# An antibody Fv against a mixed-charge surface of SoxA

The site on SoxA, the L-cysteine S-thiosulfotransferase of Chlorobaculum tepidum, posed a problem of mixed chemistry. Basic loop residues, acidic side chains and exposed nonpolar groups shared one surface, and an antibody Fv had to accommodate them all. Every structure and outcome described here was computed, and none was measured.

Target sequence: EVNYQALVDADVKAFQGFFRKEFPDVKLEDFGNGVYALDEDARKQWKEMEEFPPYELDVEAGKALFNKPFANGKSLASCFPNGGAVRGMYPYFDEKRKEVVTLEMAINECRVANGEKPYAWEKGDIARVSAYIASISRGQKVDVKVKSKAAYDAYMKGKKFFYAKRGQLNMSCSGCHMEYAGRHLRAEIISPALGHTTHFPVFRSKWGEIGTLHRRYAGCSNNIGAKPFAPQSEEYRDLEFFQTVMSNGLKYNGPASRK

Starting Fv: VH: QLQLQESGPGLVKPSETLSLTCTVSGGSISDEWYYWGWIRQPPGKGLEWIGRIYYEGYTYYNPSLKSRVTISVDTSKNQFSLKLSSVTAADTAVYYCARTPWTFTGFFDYWGQGTLVTVSS VL: SYVLTQPPSVSVAPGQTARITCGGNDIGDRSVHWYQQPPGQAPVVVVYFDDERPSGIPERFSGSNSGNTATLTISRVEAGDEAVYYCQVWDSSSKHYVFGGGTKLTVL

Predicted structure:
Amino acid sequence: EVNYQALVDADVKAFQGFFRKEFPDVKLEDFGNGVYALDEDARKQWKEMEEFPPYELDVEAGKALFNKPFANGKSLASCFPNGGAVRGMYPYFDEKRKEVVTLEMAINECRVANGEKPYAWEKGDIARVSAYIASISRGQKVDVKVKSKAAYDAYMKGKKFFYAKRGQLNMSCSGCHMEYAGRHLRAEIISPALGHTTHFPVFRSKWGEIGTLHRRYAGCSNNIGAKPFAPQSEEYRDLEFFQTVMSNGLKYNGPASRK
Amino acid sequence: QLQLQESGPGLVKPSETLSLTCTVSGGSISDEWYYWGWIRQPPGKGLEWIGRIYYEGYTYYNPSLKSRVTISVDTSKNQFSLKLSSVTAADTAVYYCARTPWTFTGFFDYWGQGTLVTVSS
Amino acid sequence: SYVLTQPPSVSVAPGQTARITCGGNDIGDRSVHWYQQPPGQAPVVVVYFDDERPSGIPERFSGSNSGNTATLTISRVEAGDEAVYYCQVWDSSSKHYVFGGGTKLTVL
Repeated sequence: EVNYQALVDADVKAFQGFFRKEFPDVKLEDFGNGVYALDEDARKQWKEMEEFPPYELDVEAGKALFNKPFANGKSLASCFPNGGAVRGMYPYFDEKRKEVVTLEMAINECRVANGEKPYAWEKGDIARVSAYIASISRGQKVDVKVKSKAAYDAYMKGKKFFYAKRGQLNMSCSGCHMEYAGRHLRAEIISPALGHTTHFPVFRSKWGEIGTLHRRYAGCSNNIGAKPFAPQSEEYRDLEFFQTVMSNGLKYNGPASRK
Repeated sequence: QLQLQESGPGLVKPSETLSLTCTVSGGSISDEWYYWGWIRQPPGKGLEWIGRIYYEGYTYYNPSLKSRVTISVDTSKNQFSLKLSSVTAADTAVYYCARTPWTFTGFFDYWGQGTLVTVSS
Repeated sequence: SYVLTQPPSVSVAPGQTARITCGGNDIGDRSVHWYQQPPGQAPVVVVYFDDERPSGIPERFSGSNSGNTATLTISRVEAGDEAVYYCQVWDSSSKHYVFGGGTKLTVL
């Protein structure tokens, strides 16, 4: 019997080891803070902003949406345990459906199952609900399991996607976020890939609003001249699964502000 | 309730382009939860998937047909369409449009009634 | 690309149980869906995700999937069950919805 978890754990050790070697002064837990783990002056400024974060109203709106009755009298609260403190449950591989389930997927599944129109995938109310759930889940451990052959196949598709070169610039997620992590690209510092998924959803100054991880994936694809995949596509869900597994041992810390 | 209806010419000459439209009623093609697809069935034979589209324009195509297939959407008319170029007699089939939940392990939960397209000179 | 194999036909007496198989390498690692296609009609899903039934499909339709074989089981078969039955999976490697060749159920 193949021990898929052991194969994945070896990958996690190697992946995190790469970043510990490249950034020996950064504690593992701080990689969830992106570039603010790398630059002390930026980190101090960011911590001051986080006392009155730009996403605060989005969290409040998300709480209201989470508790708002559907036409049938139920609410999103009816679908999630722990009062909605469930960020640590996602993403996971659903052994019945043989596919990765993300938090956003679960939110819209709840709505559709109760006769409601799904939210748009990349921004707006789905990001506000996700922000609320993340805010009450802070500190939950990233501990994504890969126990079956089907789960491992999904993990490997995400891994292949992460390392595959694509687009007009012939660039990969790993090229930017591993090989060039910590380097300047114009006015920005390239964030390390470790901890990328732990702090979503994010309020980005460039967006002027809160948005999801898969909105960010589409943006990165456009930047390298690659056609984006659909939000919540198999490609992006498997990529999220792989990236989050690589962050096992860190803690969820969303929502967050980013540039 | 939700209905899908295929329309288009029933006869197409070899080497020309087969063009079909699926009109969606009783629901919205812009629904975030669904993809919209085409499946065909040559007379007396089995089902063959052609491709699918998400209303924002994201497509997947059957690898065996990919070089000849274009699927597109017109949200203002609540329609999606199929173009299959350079047709031969092998493309004679009943063509179905269908809906699938956005998951890739999903199934086709609503089908149109199908329209026969014959490729003949 | 991934291949699904079905027997071309199955015959069963009224009131008995029909079993229609769908073979594939490690098909138990995949979600299998089943369609009923009566003569001259479009297919209708009768089982999805291996063993779930849509609303309106009788309990006598059931499914299972393990190892290299998925099975559609129709108990207490009726004459109205005569149709061609197709299994279907998603093949993530080729980005392809794959159908089996179909099984004609005859009730005699």

Binder residues are marked heavy or light, and all others belong to the target. Numbering is sequential along each chain and follows no antibody scheme. Each variant was built on the running best and compared with it.

## The K96 to E99 segment

The first variant carried heavy T105L, and its predicted hold on the target was far looser. In CDR-H3, the threonine had hydrogen-bonded to E99 and to the backbone of R97. With leucine, the Fv could not be placed reliably. A larger, nonpolar side chain probably fitted poorly against this polar stretch.

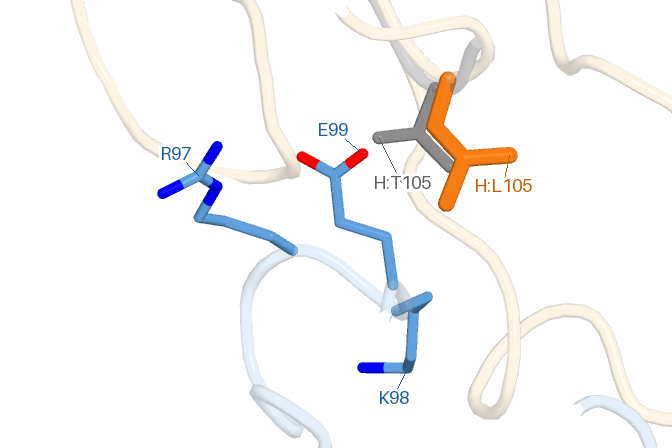
Heavy T105L is shown with the old side chain in gray, the new one in orange, and target R97, K98 and E99 in blue. Throughout, dashed lines are the polar contacts of just the one model drawn; some don't hold up in repeat predictions, and the text doesn't count them.

The model indicated that light E52F greatly weakened the interface. This CDR-L2 glutamate had lain against K96 and formed a salt bridge with it. Phenylalanine offered no counter-charge to the lysine, which may be why no dependable binding arrangement emerged.

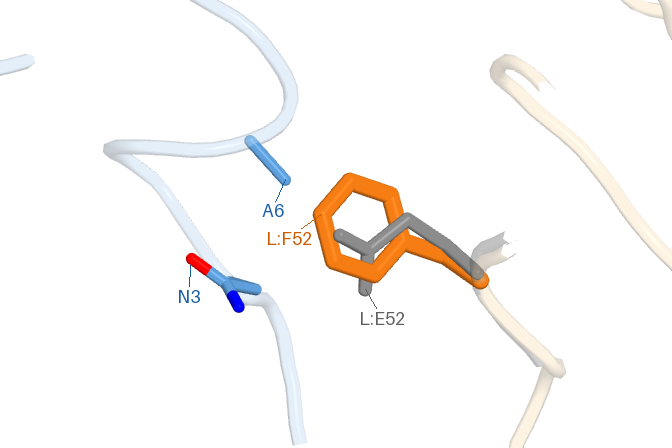
Light E52F is shown with target N3 and A6, the old binder overlaid on the new pose.

With light E52D, predicted binding improved relative to the running best. Aspartate kept the salt bridge to K96 but no longer packed against it, while light F49 gained contact with that lysine. The shorter acid may have preserved the charge pair while making room for the ring. The substitution was carried forward.

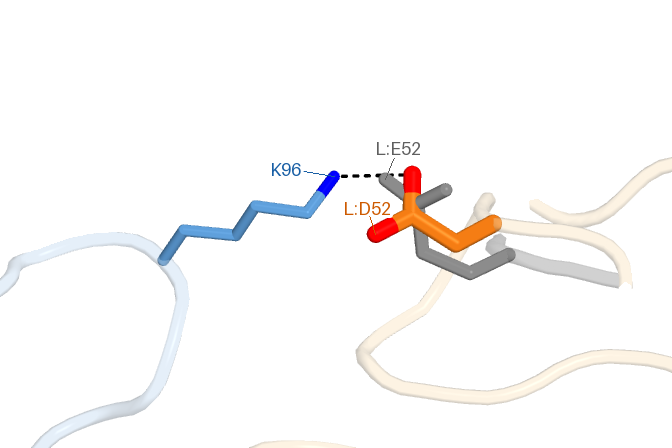
Light E52D is shown beside target K96.

## The CDR-L1 and CDR-H1 contacts

As for light D29P, the Fv was predicted to bind far worse. The CDR-L1 aspartate had only grazed K98, K149 and A150, yet the proline variant yielded no trustworthy complex. Such faint contacts did not explain the loss, though proline's constrained backbone may have distorted the loop.

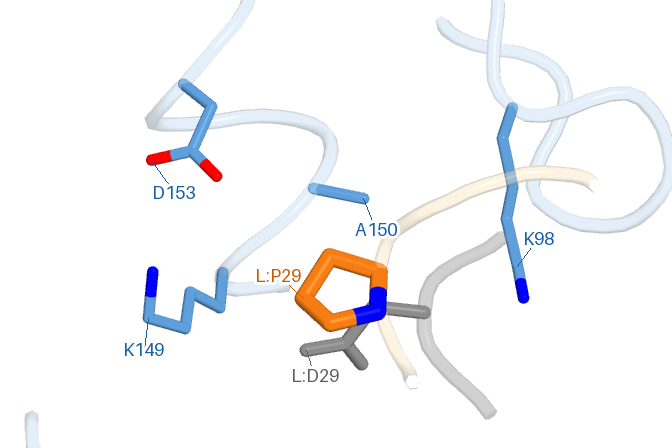
Light D29P is shown with target K98, K149, A150 and D153.

When it came to heavy W33Y, modelled binding stayed about where it was. The CDR-H1 tryptophan had covered helical residues N108, E109 and V112, along with W121. Tyrosine kept E109 and V112 and traded the others for P118, while heavy E32 shifted its packing from W121 to P118 and Y119. Gains and losses apparently balanced, and tryptophan was retained.

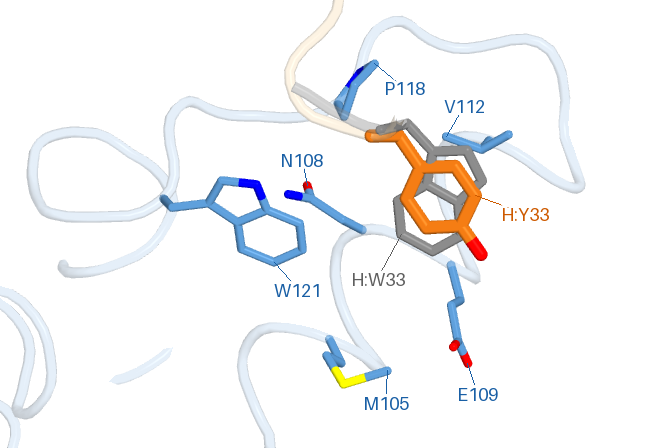
Heavy W33Y is shown with target M105, N108, E109, V112, P118 and W121.

Computed binding after light D29E was on par with that of the running best. The longer acid reached K149 and hydrogen-bonded to the A150 backbone, where aspartate had hardly made contact. However, heavy D31 lost its packing with P118, as did light F49 with K96, perhaps cancelling the gain. The variant was set aside.

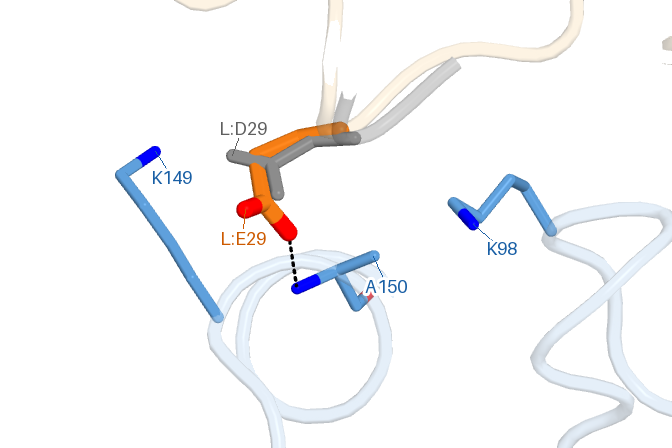
Light D29E is shown with target K98, K149 and A150.

The next substitution was light D29S, and the predicted hold became tighter. Serine brushed K98, K149 and A150 as lightly as aspartate had, but nearby light D26 now rested against K149. Removing a negative charge may have helped that neighbouring acid settle on the lysine. Serine joined the running best.

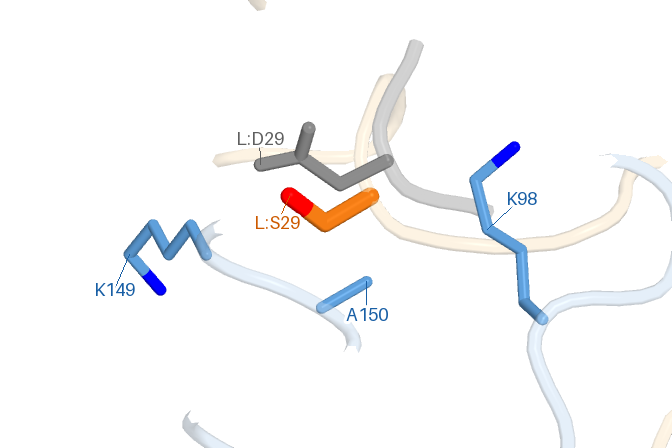
Light D29S is shown with target K98, K149 and A150.

## CDR-H3 and the surrounding aromatics

Heavy W102F and heavy F104E together greatly weakened the modelled interface. At heavy 102, phenylalanine lay against W121 and Q232 as tryptophan had. At heavy 104, a ring that had packed with S233 and E234 gave way to an acid, which formed a salt bridge with R237 but sat close to E99, E234 and D238. Repulsion was a plausible cause, although neither substitution was tested alone. Both were dropped.

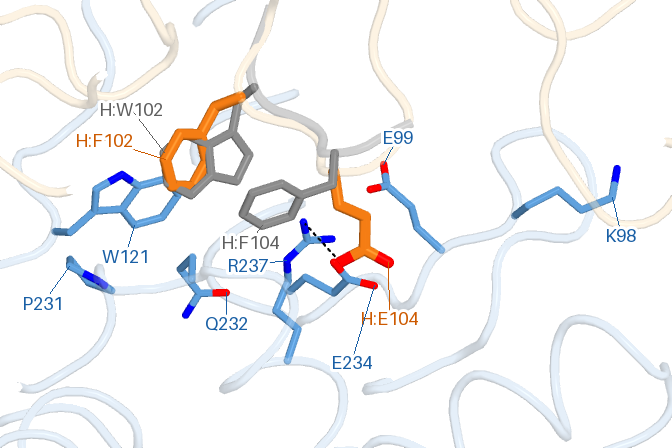
Heavy W102F and heavy F104E are shown with target residues including E99, W121, Q232, E234 and R237.

For heavy W102Y with light F49Y, predicted binding improved over the running best. Heavy Y102 preserved the packing with W121 and Q232 and hydrogen-bonded to the P231 backbone. Light Y49 kept the contact with R97, lay against K96 and bonded to that lysine through a backbone hydrogen bond. Tyrosine's combination of a ring and a polar tip may have suited these partly polar surroundings, but the credit could not be divided. Both were carried forward.

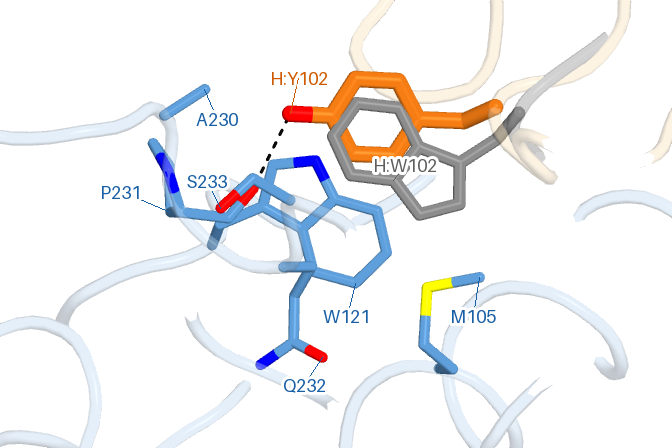
Heavy W102Y is shown with target M105, W121 and A230 through S233.

As for heavy Y34I, the Fv was expected to bind about as well as before. This CDR-H1 tyrosine had only skimmed V112, and isoleucine made no lasting contact with the target. The position seemed peripheral, and tyrosine stayed.

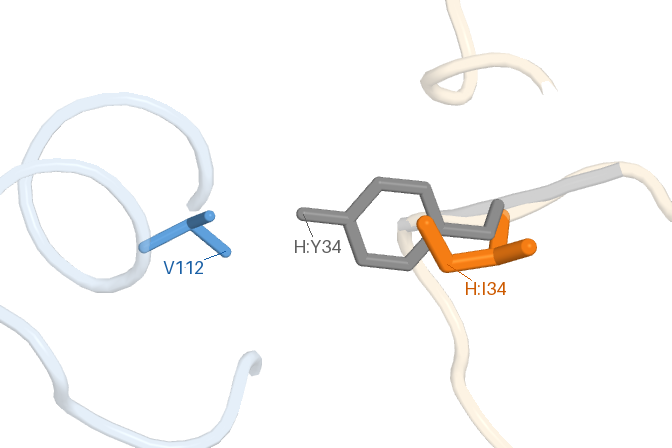
Heavy Y34I is shown with target V112.

In the case of heavy F104Q, computed binding was essentially unchanged. Glutamine kept phenylalanine's backbone hydrogen bond to E99 and its packing with E99 and E234, but not with R237. Heavy T105 lost its hydrogen bond to E99 while gaining contact with R97 and K98. A ring thus appeared dispensable here, though the substitution was not adopted.

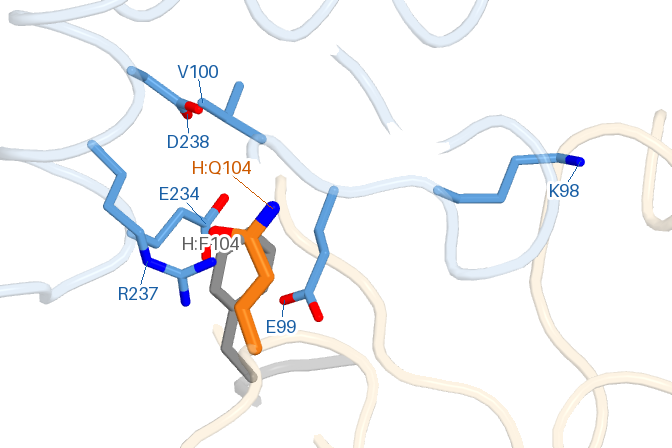
Heavy F104Q is shown with target K98, E99, V100, E234, R237 and D238.

Predicted binding after heavy F104H was better than that of the running best. Histidine retained the backbone bond and the packing with E99 and E234, and added hydrogen bonds to E99 and R237. Its ability both to donate and to accept probably suited a place between an acid and a base, even though heavy T105 again lost its bond to E99. This variant became the running best.

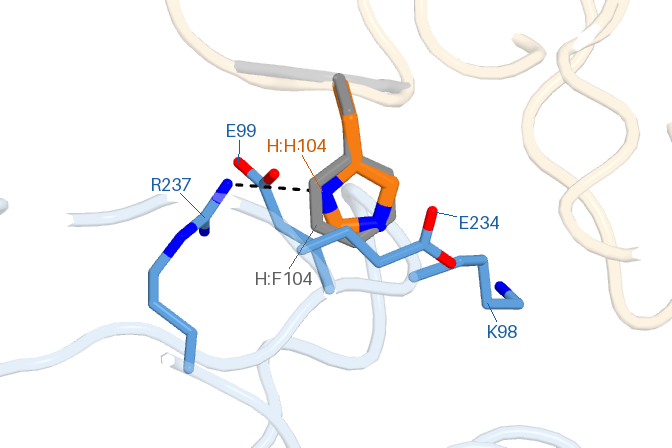
Heavy F104H is shown with target K98, E99, E234 and R237.

## The helix patch and the lysine contacts

Another variant combined heavy W33Q with light Y49E, and its predicted hold was far looser. The tryptophan had spanned M105, N108, E109, V112 and W121, and the tyrosine had lain along K96 and R97. Without them, the model found no convincing placement for the Fv. Lost aromatic packing was a likely reason, but neither substitution could be blamed individually, and neither was kept.

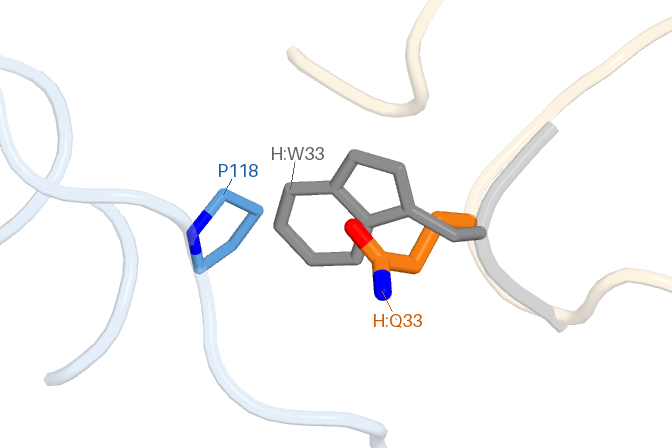
Heavy W33Q is shown with target P118, the old binder overlaid on the new pose.

According to the model, light S29Q left the interface about as strong as before. Serine had by then settled against A150, whereas glutamine packed with K149 and hydrogen-bonded to the A150 backbone. In apparent exchange, light D26 lost its packing with K149 and light S92 its hydrogen bond to K157. Serine remained.

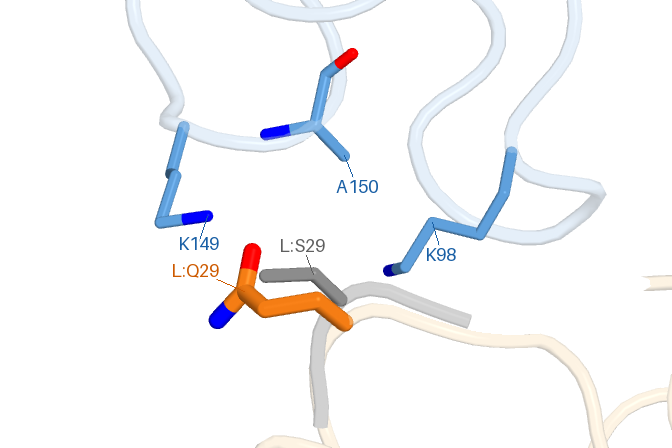
Light S29Q is shown with target K98, K149 and A150.

## The whole interface

The best design overall carried heavy W102Y and F104H with light D29S, F49Y and E52D. It was predicted to bind far better than the starting Fv, and its interface was modelled with confidence.

Final Fv: VH: QLQLQESGPGLVKPSETLSLTCTVSGGSISDEWYYWGWIRQPPGKGLEWIGRIYYEGYTYYNPSLKSRVTISVDTSKNQFSLKLSSVTAADTAVYYCARTPYTHTGFFDYWGQGTLVTVSS VL: SYVLTQPPSVSVAPGQTARITCGGNDIGSRSVHWYQQPPGQAPVVVVYYDDDRPSGIPERFSGSNSGNTATLTISRVEAGDEAVYYCQVWDSSSKHYVFGGGTKLTVL

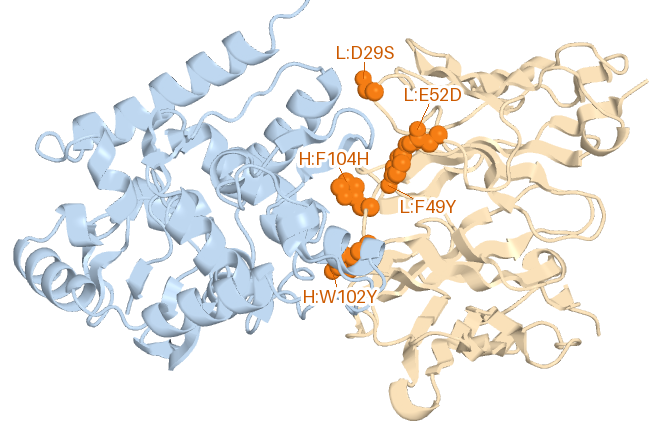
The whole complex is shown with the target in pale blue, the binder in pale orange, and side chains that differ from the start as orange spheres.

On the heavy chain, the predictions favored an aromatic at heavy 33 over the helix bearing E109 and V112, with tryptophan and tyrosine about equal. In CDR-H3 they favored histidine at heavy 104 between E99 and R237, and a small, polar threonine at heavy 105 beside the R97 backbone. Tyrosine at heavy 102, against W121 and Q232, was favored jointly with tyrosine at light 49.

On the light chain, they favored a short acid at light 52, joining light D51 at K96, and a neutral polar residue such as serine or glutamine at light 29. Other contacts were never varied: heavy Y58 met F229 and A230, light S31 bonded to the K96 and R97 backbone, and heavy Y60, light W90 and light K95 engaged the acidic pair E234 and E235.

The predictions disfavored bulky nonpolar replacements at heavy 105 and light 52, and proline at light 29. On the less direct evidence of paired substitutions, they also argued against an acid at heavy 104 and against removing the rings at heavy 33 and light 49 together.